Fitting a nanobody to an allophanate hydrolase C-terminal domain

A binder at this site had to suit a surface that mixed greasy side chains, charged groups and exposed backbone across helices and loops. Covering nonpolar atoms is generally favorable, but polar groups stripped of water need new partners. The target was an allophanate hydrolase C-terminal domain-containing protein from Pseudomonadota, and the binder was a 118-residue nanobody. All structures and effects on binding described here were computed, and none was measured in a laboratory.

Target sequence: MIISNHSSAQIMQIAVVGAHLAGMPLHYQLTDRGCHFIKACKTASSYRLYALANTNPSKPGLVRVSEAGVAIDLEVYEMPIIEVGSFLNLIGHPLGLGSVELDDGAWVKGFICEPQAIISGVDISQFGGWRPYVRGLG

Starting nanobody: EVQLQESGGGLVQAGGSLRLSCAASGSISSFVWTGWYRQAPGKQREVVAVIFSNGNTYYVDSVKGRFTISRDNAKNTVYLQMNSLKPEDTAVYYCNVGAKSRPGGTEWGKGTLVTVSS

Predicted starting complex, target first:
Amino acid sequence: MIISNHSSAQIMQIAVVGAHLAGMPLHYQLTDRGCHFIKACKTASSYRLYALANTNPSKPGLVRVSEAGVAIDLEVYEMPIIEVGSFLNLIGHPLGLGSVELDDGAWVKGFICEPQAIISGVDISQFGGWRPYVRGLG
Amino acid sequence: EVQLQESGGGLVQAGGSLRLSCAASGSISSFVWTGWYRQAPGKQREVVAVIFSNGNTYYVDSVKGRFTISRDNAKNTVYLQMNSLKPEDTAVYYCNVGAKSRPGGTEWGKGTLVTVSS
């Protein structure tokens, strides 16, 4: 019996909210890793988005809040598990991967921000997402 | 459709300088960002520098203080000034863009080869 291994690769879902969104400068880190787009959706209405200070380029910080939260645009991708370690190594302070609640109640791994980083940041939640914010800059 | 052409690569000794150019068929003032990337043989592609429409820049740590990204809207060109070059900077260099009307970017071109000899 010959066992094909072409479909046995394990995957996980990753939600991105900033520089990895389609059309953003770091999206290639997903496509070069064989990631596949699953959906565009929003976080639950429990989040705020910040343009972080002291980052170059400016990076978005997604934080979960207890009040005055809104839904923030994100994209969900499938990433082969073998690629996750090298991807994680590219993610620098104050960002990390944690659990993000989607607007349908599901929880997925995605970019989150250390809460202290928002102290000097600019709240950009009114734009609904990083892509509309960045496009508004021009 | 935006077309991009990289140029300015070549052979240079360590400590030397090169200036790469990326010419666009569309107006670069309409881009949200432009960026330079590189891929050494057998290595993964990496971002080198990005410039956003508001003038903000990003550099990978290994090139900070040595490389400068800039744009000239009148010449419709993005530049990468590379100073104090090291052998580890040897790679094929690519440019790419993100436009307001084309969120998916462009396909990668052939790039321009930079070889830094010790």

Numbering runs sequentially along each chain, without an antibody scheme. At the start, the binder's framework gathered around target Tyr28, CDR1 lay against target Gly23 to Pro25, Val134 and Arg135, and CDR2 reached target Pro25, Asn56, Pro57 and Leu137. This nanobody was the current lead until a design outranked it.

With V32R and Y58Q, the first design was predicted to bind far more loosely. Binder Val32 had rested on target Val134 and Arg135, and binder Tyr58 on target Asn56 and Pro57. No reliable pose emerged for comparison. An arginine beside target Arg135 might have been repelled, but the two swaps could not be judged separately.

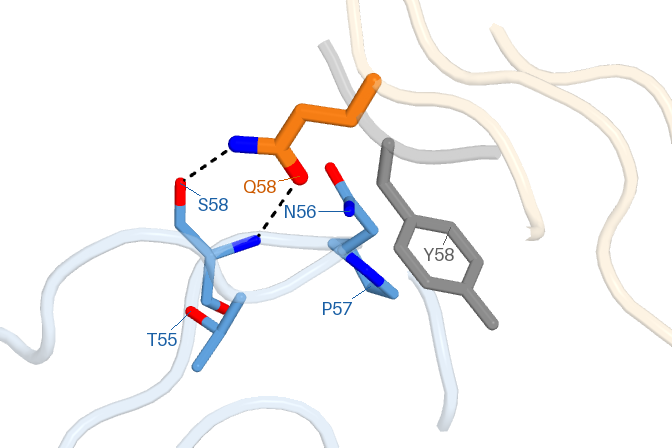
Y58Q beside target Thr55 to Ser58, with the old side chain gray, the new one orange and target residues blue. These views use one predicted model apiece and draw its polar contacts as dashes; the description keeps to bonds found in a majority of the models.

Predicted affinity improved with Y58H and G104F. Binder His58 kept the packing on target Asn56 and Pro57, reached Ser58 and hydrogen-bonded to the Thr55 backbone. Binder Tyr59 gained a backbone hydrogen bond to target Asn56, while binder Phe52 left target Pro25 and Pro57. In CDR3, Phe104 only grazed target Gly23, as the glycine had. A small polar ring plausibly suited the polar loop, though neither swap was isolated. Both entered the current lead.

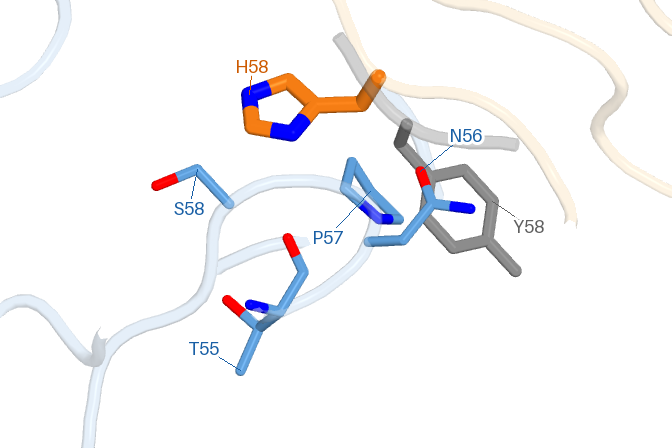
Y58H with target Thr55, Asn56, Pro57 and Ser58.

F52H with S101K was expected to lower affinity sharply. Binder Phe52 had been lying against target Val134, whereas histidine merely brushed target Ser58. Lys101 in CDR3 lost the serine's faint contact with target Arg135, and binder Asn54 left target Leu137. A new hydrogen bond from binder His58 to target Ser58 did not compensate. Lost nonpolar cover was a possible cause, as was the added positive charge.

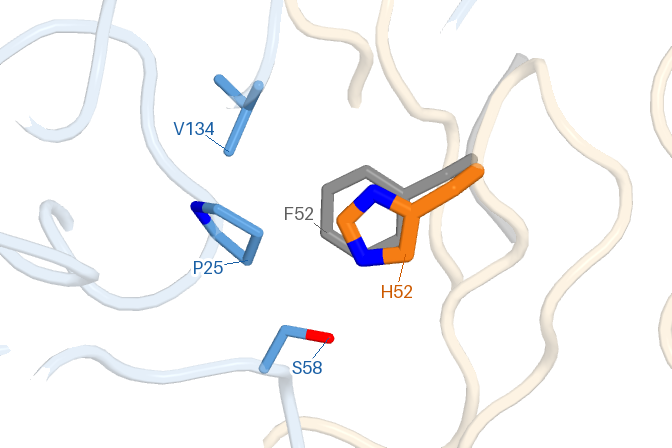
F52H with target Pro25, Ser58 and Val134.

Relative to the current lead, H58F and R102Y gave a roughly equivalent predicted binder. Phe58 retained target Asn56 and Pro57 but lost Ser58 and the hydrogen bond to Thr55. In CDR3, Tyr102 settled on target Arg131, where the arginine had only skimmed Arg135. Binder Phe52 moved from target Val134 back to the two prolines, and the backbone bond to target Asn56 passed from binder Tyr59 to Thr57. Gains and losses may have cancelled, and neither swap was kept.

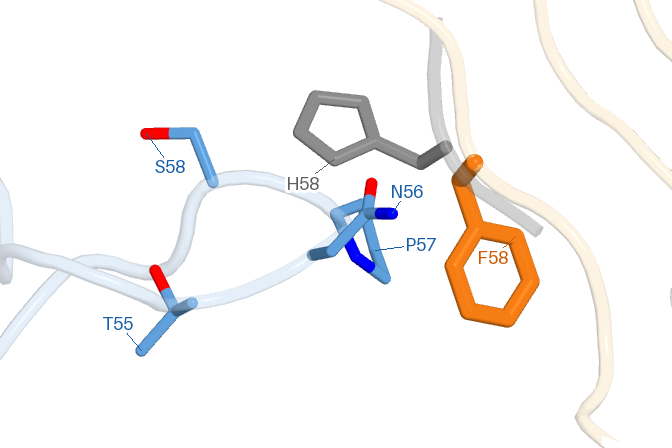
H58F with target Thr55, Asn56, Pro57 and Ser58.

G98Y and S101T together lowered predicted binding drastically. These CDR3 positions had made only glancing contact, Gly98 with target Gly23 and Ser101 with target Arg135, yet the new complex could not be placed with confidence. A rigid ring or a branched threonine might have disturbed the loop, but the old contacts offered no explanation.

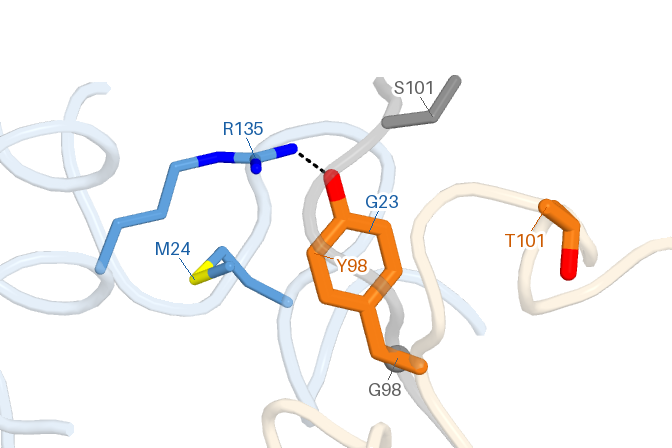
G98Y and S101T with target Gly23, Met24 and Arg135.

Versus the current lead, K100W was modelled to bind much worse. Binder Lys100 had formed a backbone hydrogen bond to target Arg135. Tryptophan instead spread over target Met24, Arg131, Val134 and Arg135, while binder Val32 lost target Val134 and binder Asn54 lost target Leu137. The large ring apparently won its contacts by displacing existing ones.

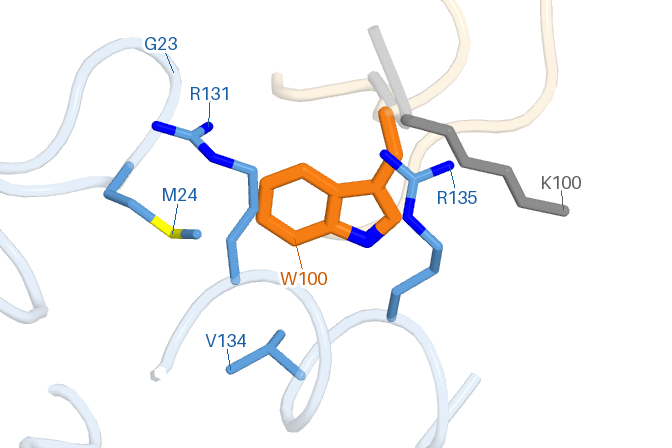
K100W with target Gly23, Met24, Arg131, Val134 and Arg135.

K100V also gave a looser predicted binder, though the drop was smaller. Valine packed against target Val134 and Arg135, but the backbone hydrogen bond again vanished, and binder Phe52 lost target Val134. Since both hydrophobic replacements behaved this way, flexible, water-loving lysine probably helped hold the loop in position for that bond.

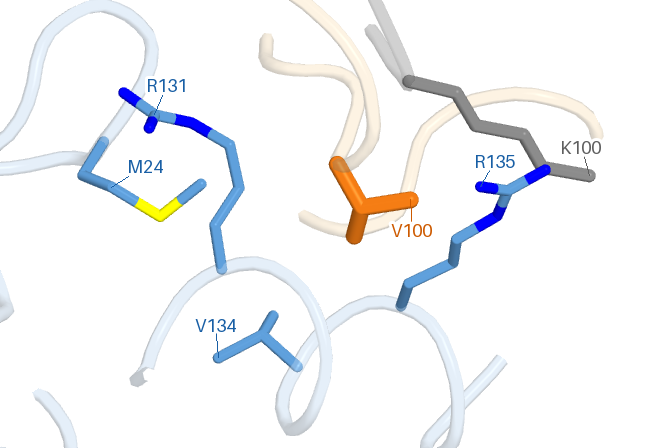
K100V with target Met24, Arg131, Val134 and Arg135.

With F52L, computed affinity diminished. Binder Leu52 gave up target Val134 and made only light contact with Ser58 and Leu137. Because leucine is also nonpolar, this single swap suggested that greasiness was insufficient and that the position needed the reach of a large aromatic ring.

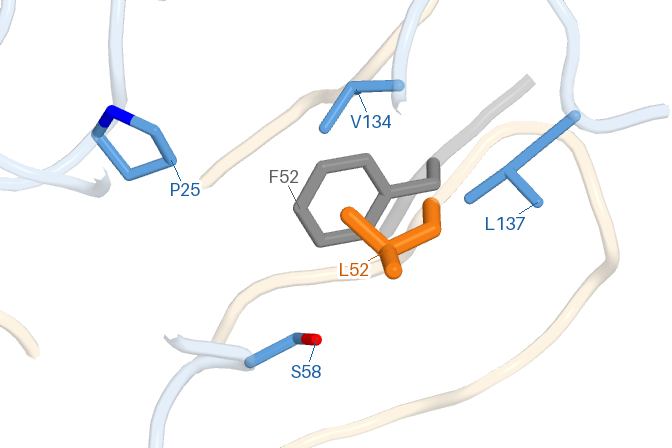
F52L with target Pro25, Ser58, Val134 and Leu137.

Y59L was expected to leave affinity essentially intact. Binder Leu59 made the same backbone hydrogen bond to target Asn56 as tyrosine had. A main-chain contact can survive a change of side chain, which probably explained the tolerance. The current lead kept Tyr59.

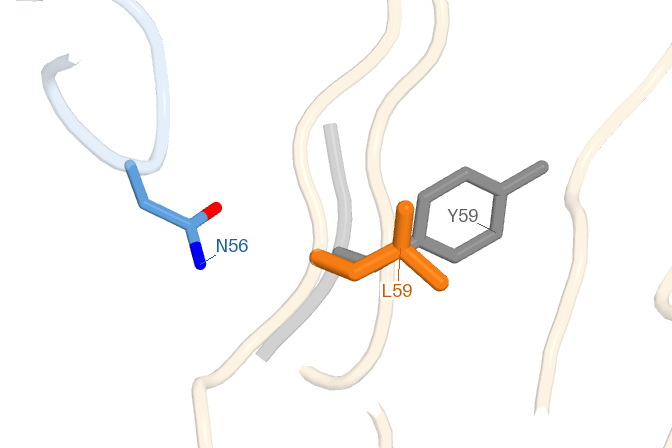
Y59L with target Asn56.

R102K likewise made an about equivalent binder in the prediction. Binder Arg102 had scarcely reached target Arg135, and lysine found no lasting partner. With the charge preserved and so little contact at stake, there was presumably little to lose. Arginine stayed.

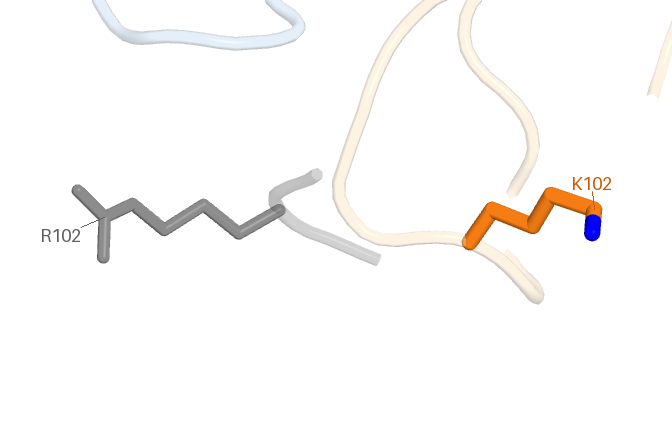
R102K, with the old binder laid onto the new pose and no target residue near enough to draw.

V32D lowered predicted binding severely. Binder Val32 had covered target Val134 and Arg135, and with aspartate no dependable pose remained. The nearby arginine might have seemed an inviting salt-bridge partner, but valine was probably using its hydrocarbon stem, a poor environment for a charge. That reading also fitted the earlier design carrying Arg32.

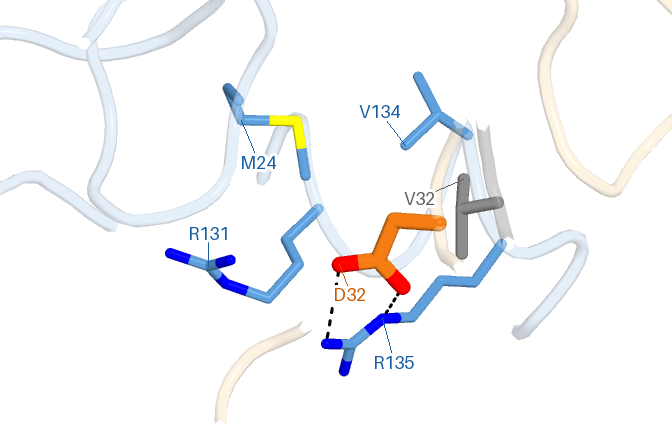
V32D with target Met24, Arg131, Val134 and Arg135.

The design with V32P and R102S was predicted to bind far worse than the current lead. Binder Pro32 kept only a slight touch on target Val134 and Arg135, and binder Ser102 made no stable contact. Position 102 had tolerated other changes, so suspicion fell on proline, which constrains the backbone and apparently could not reproduce valine's fit. The pairing left this unproven.

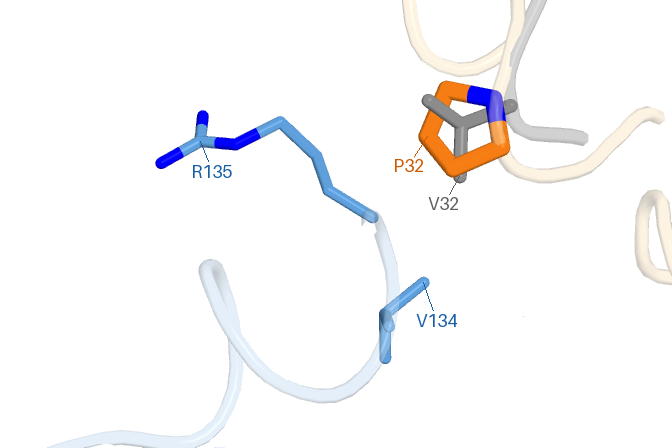
V32P with target Val134 and Arg135.

G98L was predicted to make the nanobody bind more tightly. Leucine itself only brushed target Gly23, Met24 and Arg135, where glycine had brushed Gly23 alone. Farther along CDR3, however, Phe104 now packed on target Ala22 and Thr106 on target Gly23. The benefit may therefore have come from shaping the loop and seating its neighbors. Leu98 joined the current lead.

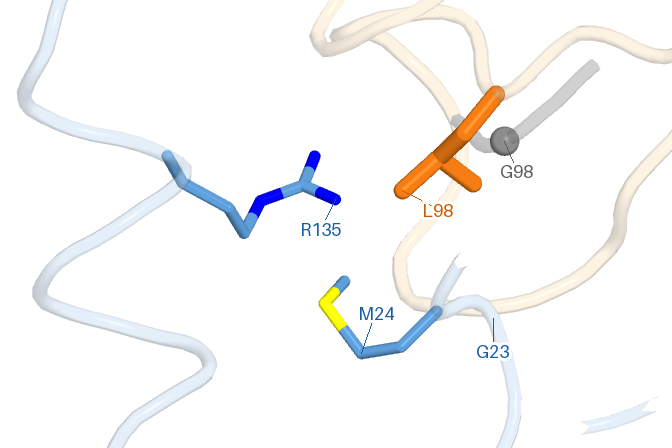
G98L with target Gly23, Met24 and Arg135.

With S53T, Y59F and L98F, predicted affinity fell steeply. Binder Thr53 traded the serine's hydrogen bond to the target Gly138 backbone for simple packing, while position 59 remained at the fringe of target Asn56. Binder Phe98 pressed on target Gly23, Met24 and Arg135, but binder Trp33 and Thr106 lost Gly23, and binder Asn54 lost Leu137. Crowding by a ring at 98 would fit the earlier Tyr98 result, although the lost hydrogen bond could also have mattered.

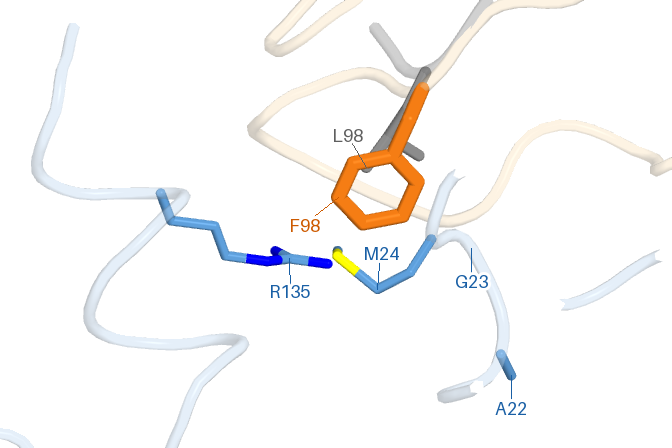
L98F with target Ala22, Gly23, Met24 and Arg135.

F52W, H58Q and G105Y were expected to raise affinity. Binder Trp52 covered target Pro25, Ser58 and Val134, as phenylalanine by then did. Binder His58 had been left just packing on target Asn56 and Pro57; glutamine kept this and hydrogen-bonded to the backbone and side chain of target Ser58. Where binder Gly105 had made no steady contact, tyrosine lay against target Gly23 and His27 and hydrogen-bonded to the Tyr28 backbone. Binder Arg45 gained a backbone bond to target Tyr28, while binder Trp33 and Thr106 lost packing on Gly23. Pairing exposed polar groups probably helped, but no swap could take sole credit. All three were kept.

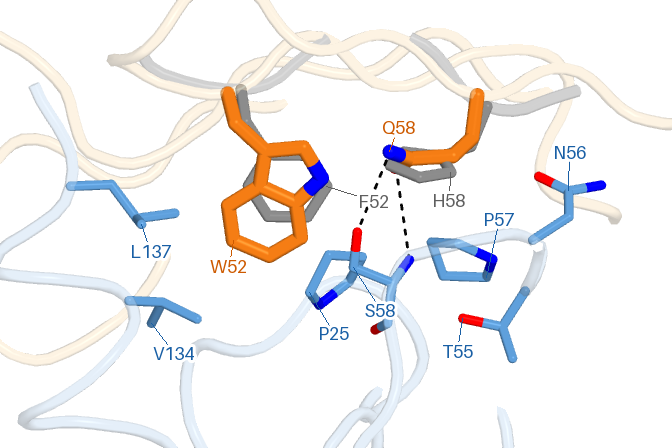
H58Q and F52W with target Pro25, Thr55 to Ser58, Val134 and Leu137.

This design was the best overall, with a confidently modelled interface and much stronger predicted binding than the start. It carried F52W, Y58Q, G98L, G104F and G105Y. The presence of Gln58 suggested that V32R had been the main liability in the first design.

Final nanobody: EVQLQESGGGLVQAGGSLRLSCAASGSISSFVWTGWYRQAPGKQREVVAVIWSNGNTQYVDSVKGRFTISRDNAKNTVYLQMNSLKPEDTAVYYCNVLAKSRPFYTEWGKGTLVTVSS

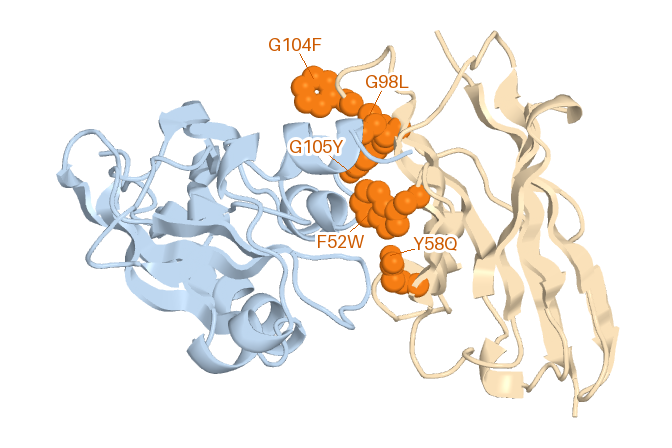
The final complex, with the target pale blue, the binder pale orange and side chains differing from the start as orange spheres.

The predictions favored a compact nonpolar valine at binder 32 against target Val134 and Arg135, a large aromatic at 52 near target Pro25 and Val134, and lysine at 100 with its backbone bond to target Arg135. Leucine was preferred at binder 98. With evidence only from combined swaps, they also favored a hydrogen-bonding side chain at 58 facing target Asn56 to Ser58, and aromatics at 104 and 105 along target Ala22 to Tyr28. Binder Trp33, Tyr37, Arg45, Val47 and Trp108 held the target's Gly23 to Tyr28 stretch from start to finish, though they were never varied. Binder positions 59 and 102 appeared tolerant. The predictions argued against charge at binder 32, smaller side chains at 52 and hydrophobic replacements at 100, and less certainly against proline at 32, rings at 98 and changes to Ser53 or Ser101.